Side-chain swaps in a minibinder against a PqqD family protein

The target was a PqqD family protein from Calditrichota: MAATHEQRGRSFLAQRPQWNRKWEKGENGLTVILVPKFGNHLLGRWLMARLRNPYYRLRLDEIGSFVWEHCSGDLSVQEIGARLGQRFGDTVEPVYERLDLFLRSLERSKSIVWR

The starting minibinder had this sequence: MKKKVYLIAKISESRYNVYSTELDEEEYKKYKMAVEEFNEEFDSIDFSEEFVEDLKMAFGVLKYLGSFSAEDSDFELIKIIE

Predicted complex (target, then binder):
Amino acid sequence: MAATHEQRGRSFLAQRPQWNRKWEKGENGLTVILVPKFGNHLLGRWLMARLRNPYYRLRLDEIGSFVWEHCSGDLSVQEIGARLGQRFGDTVEPVYERLDLFLRSLERSKSIVWR
Amino acid sequence: MKKKVYLIAKISESRYNVYSTELDEEEYKKYKMAVEEFNEEFDSIDFSEEFVEDLKMAFGVLKYLGSFSAEDSDFELIKIIE
């Protein structure tokens, strides 16, 4: 019962996604999230110190970049979805289902946390 | 005290690269933990080849042995065979 889609769905709209990773703008002006290749534990730090590049570059498209820009922790999912619809219209429909999938992907990579 | 270890990396829906290396017991434990963390954290094939290059950088030579095709079935992105 706990953590069902239905229960998460009600609280999901009220949650506030907040950046948990460094990010930068790529050459095309879109967001690139810097995801550490290994965890922040002794082995992970040992590995990352030996790498030429310790980050995977998670490149976002235009819609993803727009969502990311609104993940300061100040906006609820409901508010972000409303702004998505205003900016992109029908191309983002169904907006909250798509937003749910995208934010879950970001959470899996620990790119966001929930405020 | 090194032993031969094989690594299979999924690089597309149907293609797999095969590598070999030699690792002592301590290196093997670290190698295995790194692979397990990668498989746990990532489910996109976009990073598999980069991860292989990272293992090469951290642990030394990974000899490419070839590739093979198979249907997309079970999918650890990276599999170790000793």

Every structure and every effect on binding described here was inferred by computation, and none was observed in an experiment.

The first mutant combined Glu37Val and Glu50Ser in the binder, and its computed binding fell far below that of the starting design. Glu37, in the first helix, had rested against target Phe38 and hydrogen bonded to target His41 and the backbone of target Gly39. Glu50, in the second helix, had lain against target Tyr56 and formed a salt bridge with target Lys37. Valine cannot make those hydrogen bonds, and serine lacks both the reach and the charge, so either swap could have been responsible. The mutant could not be placed reliably on the target, and the starting design remained the reference.

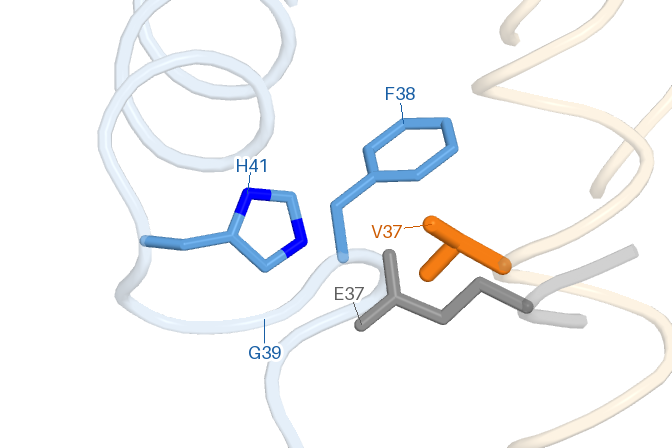
Binder Glu37Val beside target Phe38, Gly39 and His41, with the old side chain in gray, the new one in orange and the target's residues in blue. Throughout, dashed lines are the polar contacts of just the one model drawn; the text follows the consensus of the predictions, so the two can differ.

Glu41Met, near the end of the binder's first helix, was predicted to be advantageous. The glutamate had formed a salt bridge with target Lys110, whereas the methionine settled against target Ser109 and shared a main-chain hydrogen bond with it. Nearby, binder Asn39 gained a backbone hydrogen bond to target Arg108, binder Asp43 came against the same arginine, and binder Phe47 reached target Leu58. Contact was lost between binder Glu37 and target Phe38, and between binder Phe42 and target Val35. A flexible, uncharged side chain seems to have allowed a closer fit here that outweighed the salt bridge. This mutant became the reference.

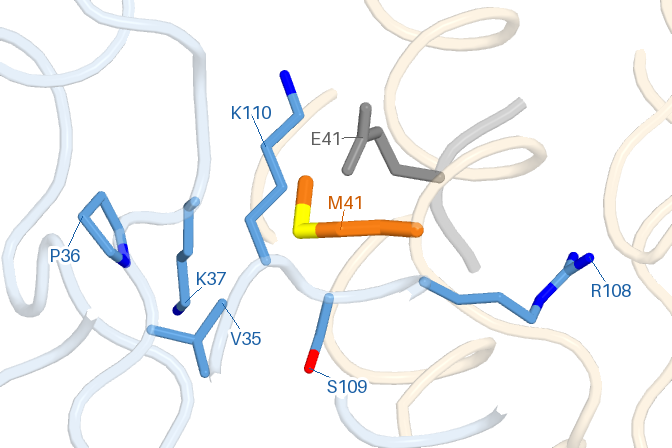
Binder Glu41Met with target Val35, Arg108, Ser109 and Lys110.

Making Phe38Leu and Phe42Tyr together was expected to hurt badly. Both binder phenylalanines had leaned on target Tyr56, and Phe42, in the loop after the first helix, also had a backbone hydrogen bond to target Arg108. Leucine offers less flat surface to an aromatic neighbour, while tyrosine adds a hydroxyl that needs room and a polar partner. With no dependable model of the complex, neither effect could be confirmed, and the pair was dropped.

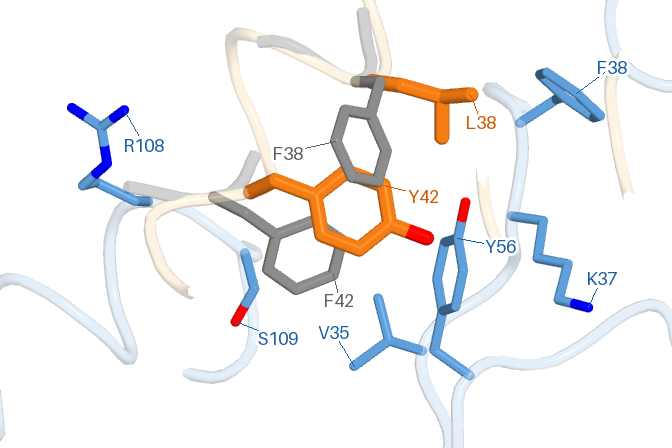
Binder Phe38Leu and Phe42Tyr, overlaid on the reference's pose, with target Val35, Phe38, Tyr56 and Arg108.

The mutant carrying Phe38Ile and Met41Val was expected to be a much weaker binder. It gave up the ring that met target Tyr56 and the methionine that met target Ser109, and no convincing bound arrangement emerged. Both replacements are shorter and branch at the beta carbon, so they may have reached the target poorly while also destabilizing the first helix. Neither was kept.

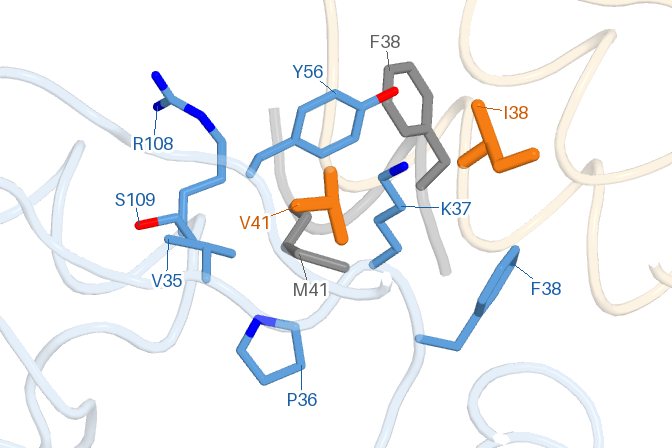
Binder Phe38Ile and Met41Val with target Phe38, Tyr56, Arg108 and Ser109.

Met57Ile, in the binder's second helix, was predicted to be tolerated, with essentially no change in binding. The methionine had stretched along target Arg50, Leu51 and Arg52, and the more compact isoleucine touched only Leu51. Simply lying against the arginines was apparently worth little. The reference kept its methionine.

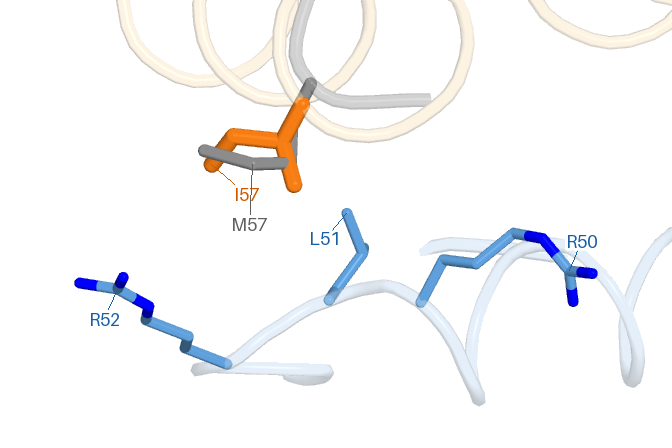
Binder Met57Ile alongside target Arg50, Leu51 and Arg52.

With Phe59Val, computed binding went down sharply. This ring on the binder's second helix had sat against Trp46 and Leu47, a hydrophobic patch on a target helix. Valine is also nonpolar, but it was probably too small to cover that patch. The mutant's position on the target was too uncertain to check this, and Phe59 stayed.

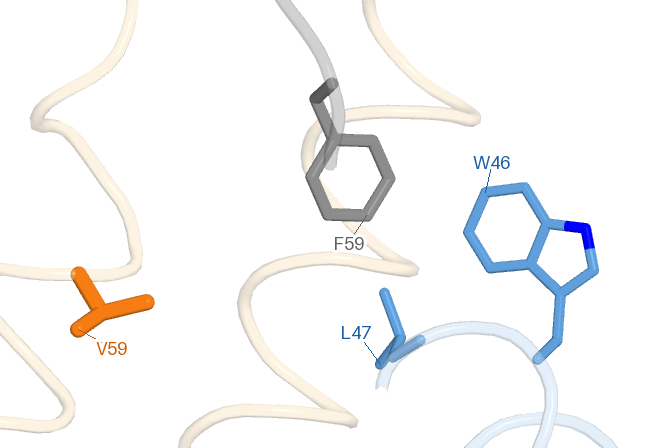
Binder Phe59Val, overlaid on the reference's pose, with target Trp46 and Leu47.

Asp54Pro was predicted to be severely damaging. From the middle of the binder's second helix, Asp54 had made a salt bridge with target Lys37 and touched target Leu51. Proline removes the charge along with the backbone amide hydrogen that a helix needs, so both the ion pair and the helix may have suffered. No reliable complex was obtained, and the swap was discarded.

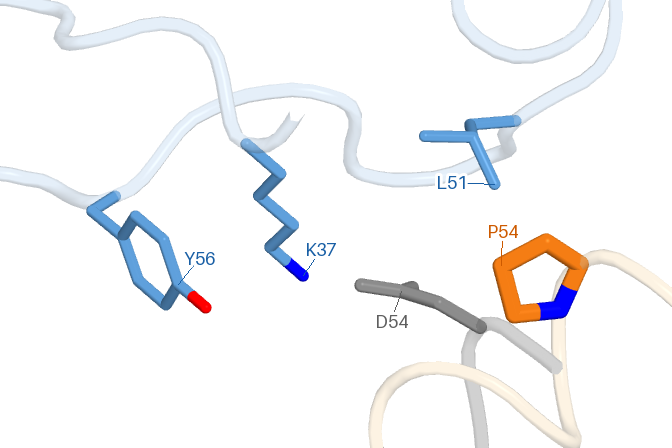
Binder Asp54Pro with target Lys37, Leu51 and Tyr56.

Lys30Asn and Phe42Glu came next, and together they were expected to hurt a great deal. In the reference, binder Lys30 lay against target Leu43 and Trp46, a reminder that the long stem of a lysine can serve as a nonpolar surface. Asparagine has little of that surface, and glutamate at binder position 42 put a charge where a ring had met target Tyr56. Lost hydrophobic packing at either site was a plausible cause, though the mutant had no well-defined binding mode to inspect. The reference was unchanged.

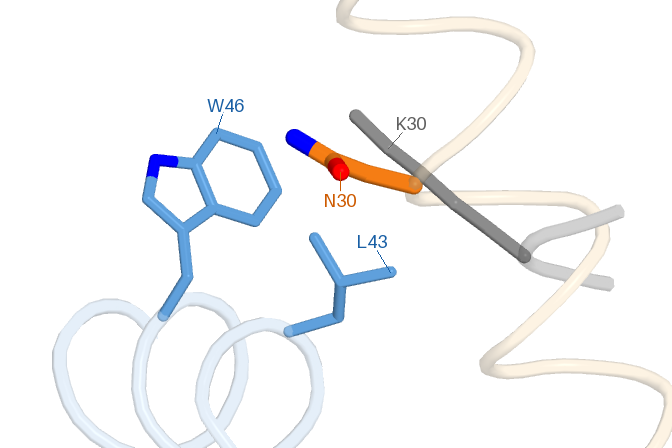
Binder Lys30Asn next to target Leu43 and Trp46.

When Met57Glu was paired with Ala58Ile, computed binding rose by a large margin. Binder Ala58 had only grazed target Trp46, Leu47 and Arg50, but the isoleucine nestled among target Phe38, Leu47, Arg50 and Leu51, apparently filling a mostly hydrophobic space. Next door, binder Glu57 preserved the contact with target Leu51 and added a salt bridge to target Arg52 and a hydrogen bond to its backbone. In exchange, binder Phe51 lost touch with target Phe38, as did binder Phe59 with target Trp46. Each new side chain suited its surroundings, so the gain could not be assigned to one alone. Both were carried forward in the new reference.

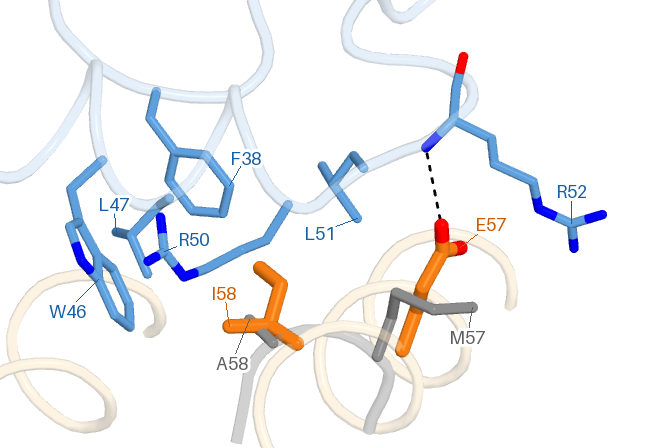
Binder Met57Glu and Ala58Ile with target Phe38, Trp46, Leu47, Arg50, Leu51 and Arg52.

On that background, Asp54Leu was expected to give a far weaker binder. The aspartate had still been paired with target Lys37 and in contact with target Leu51, and without it the binder could not be positioned with confidence. Leucine is comfortable in a helix and might have suited the nearby Leu51, so this result suggested that the lost carboxylate mattered in its own right, beyond any helix distortion by proline. Asp54 was retained.

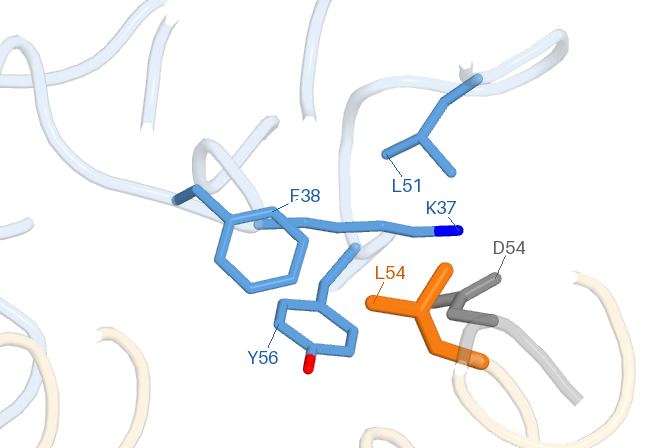
Binder Asp54Leu near target Lys37, Phe38, Leu51 and Tyr56.

The combination of Ala34Phe and Asp54Lys was predicted to be highly damaging. Binder Ala34 had sat directly against target Phe38, where a bulky ring might not fit, and lysine at binder position 54 would face the like charge of target Lys37. No trustworthy bound structure resulted, and the pair was set aside. Since losing Asp54 had already proved costly alone, this mutant said little about position 34.

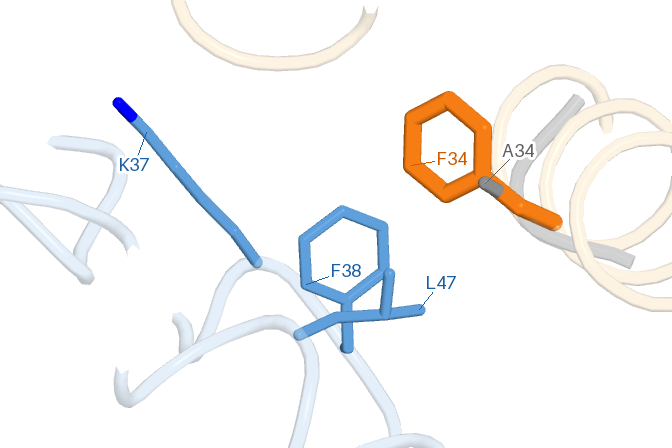
Binder Ala34Phe, overlaid on the reference's pose, with target Lys37, Phe38 and Leu47.

Met33Ala with Ser73Asp left computed binding about where it was. Binder Met33 had contacted target His41 and Leu43, while the alanine only brushed Leu43. Binder position 73, in a loop, had no lasting contact with the target in either form. Binder Glu37 and Phe51 both regained contact with target Phe38, which may have offset the loss, or the methionine may simply have contributed little. The reference was not replaced.

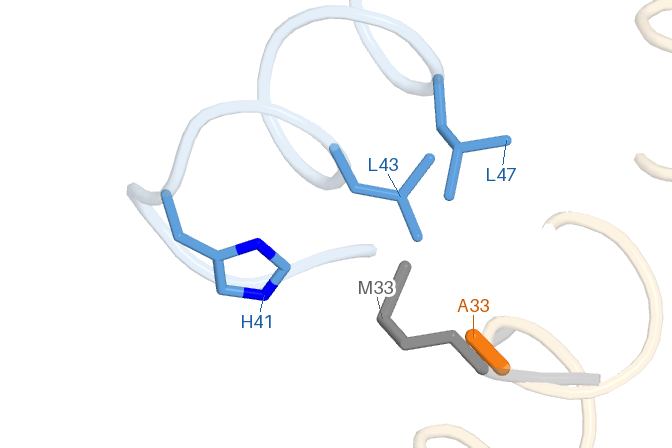
Binder Met33Ala with target His41, Leu43 and Leu47.

Ala34Pro was expected to hurt severely. The binder alanine had tucked its methyl group against target Phe38, and the proline mutant found no credible placement. Proline adds only modest bulk, so a likely explanation was distortion of the first helix just where it met the target. The alanine stayed.

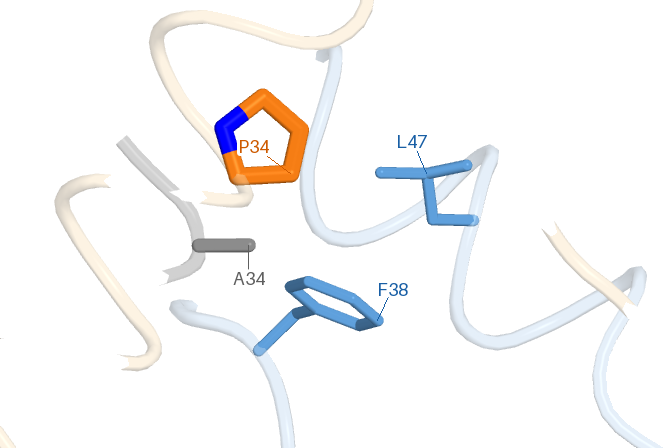
Binder Ala34Pro beside target Phe38 and Leu47.

Ser14Thr and Ile45Ser, both in binder loops, were together expected to help. Neither position touched the target consistently before or after, and the only gain at the interface was that binder Phe51 again met target Phe38. An indirect effect on loop shape was possible, but the contacts did not show how the improvement arose or which swap produced it. This mutant became the reference.

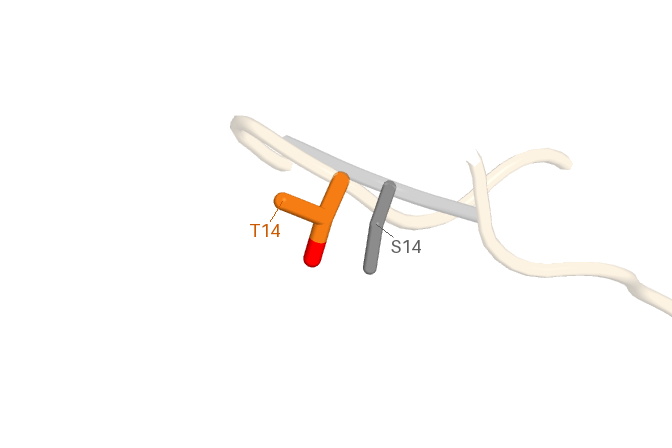
Binder Ser14Thr, with no target residue close enough to be drawn.

Ser48Ala sent computed binding steeply down. Neither serine nor alanine at this position, at the start of the binder's second helix, made a persistent contact with the target, yet binder Asn39 and Phe42 both lost their backbone hydrogen bonds to target Arg108. Serine often caps the beginning of a helix, and its hydroxyl may have helped hold the preceding loop in shape. Ser48 was kept.

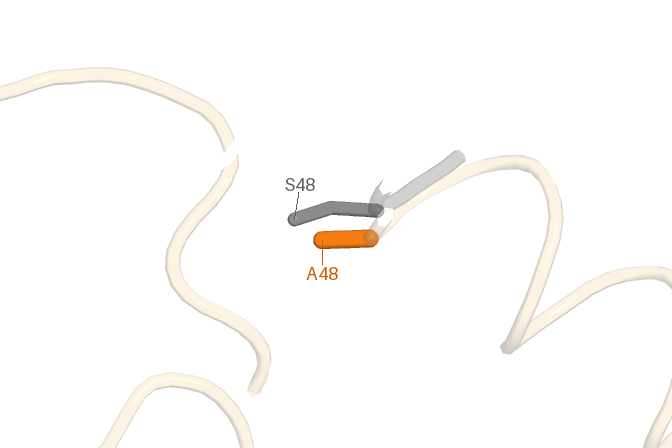
Binder Ser48Ala, with no target residue near enough to appear.

Glu40Asp together with Phe42Tyr was predicted to be very damaging. Binder Glu40 had only skimmed target Arg108, and the shorter aspartate had no regular contact at all. Binder Tyr42 still lay on target Tyr56, but its backbone hydrogen bond to target Arg108 was gone, as was that of binder Asn39. Binder Met41 also lost a contact it had by then acquired with target Tyr56, and binder Glu57 lost its salt bridge to target Arg52. Tyrosine at position 42 had now appeared in two poor mutants, though never alone, and aspartate's low helix propensity could also have contributed. Neither swap was adopted.

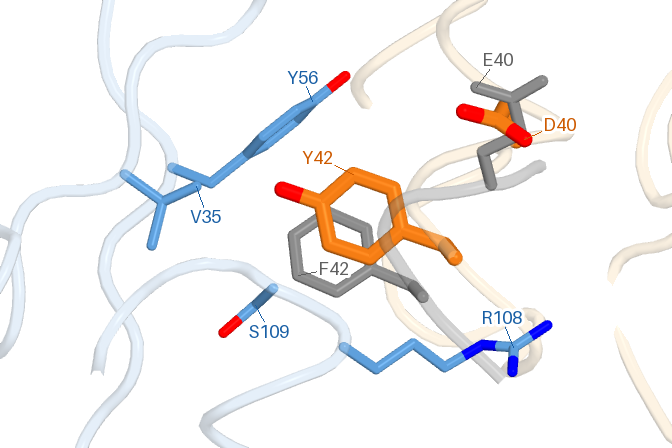
Binder Glu40Asp and Phe42Tyr with target Val35, Tyr56, Arg108 and Ser109.

Leu62Met was expected to make a much weaker binder. This binder loop residue had no sustained contact with the target as either leucine or methionine, although binder Phe42 lost its backbone hydrogen bond to target Arg108. Altered packing within the binder was conceivable, but the contacts did not explain so large an effect. The leucine was retained.

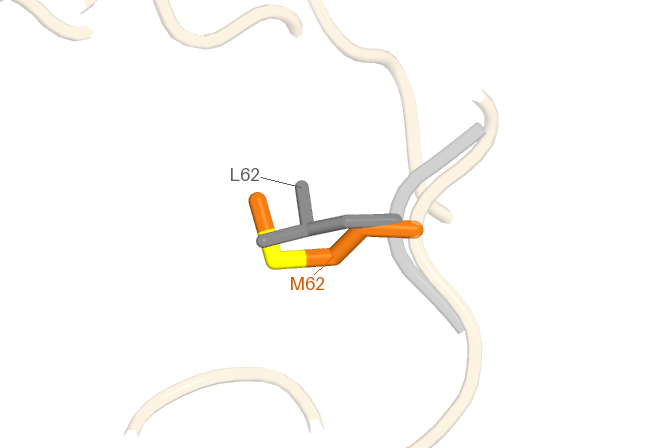
Binder Leu62Met, with no target residue close enough to be shown.

The best design overall therefore carried Ser14Thr, Glu41Met, Ile45Ser, Met57Glu and Ala58Ile. It was expected to be a far stronger binder than the starting design, and its interface was modelled with confidence.

Its sequence was: MKKKVYLIAKISETRYNVYSTELDEEEYKKYKMAVEEFNEMFDSSDFSEEFVEDLKEIFGVLKYLGSFSAEDSDFELIKIIE

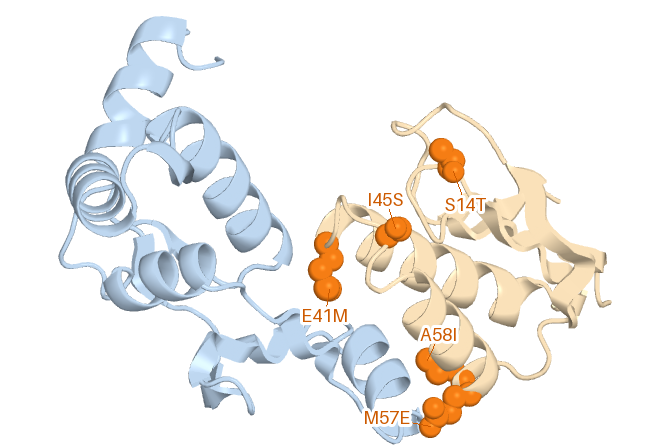
The whole final complex, with the target in pale blue, the binder in pale orange and the side chains that differ from the start as orange spheres.

For this target, the predictions favored broad nonpolar packing accompanied by well-placed acidic side chains. Binder Phe38, Phe42 and Phe47 gathered around target Tyr56, joined by Met41, which was preferred to glutamate. Binder Ala34, Phe51 and Ile58 met target Phe38, while Ile58, the large ring of Phe59 and the stem of Lys30 covered the target helix bearing Leu43, Trp46 and Leu47. Among the charges, the best supported was binder Asp54 opposite target Lys37. Binder Glu50 facing that lysine, Glu37 facing target His41 and Glu57 facing target Arg52 also appeared favorable, though the evidence for them, as for Ile58, came from paired swaps.

The predictions argued against proline in either interface helix, loss of the acid at binder position 54, and shrinking the interface phenylalanines or making them polar. They also favored keeping binder Ser48 and Leu62, which may have indirectly supported backbone hydrogen bonding to target Arg108.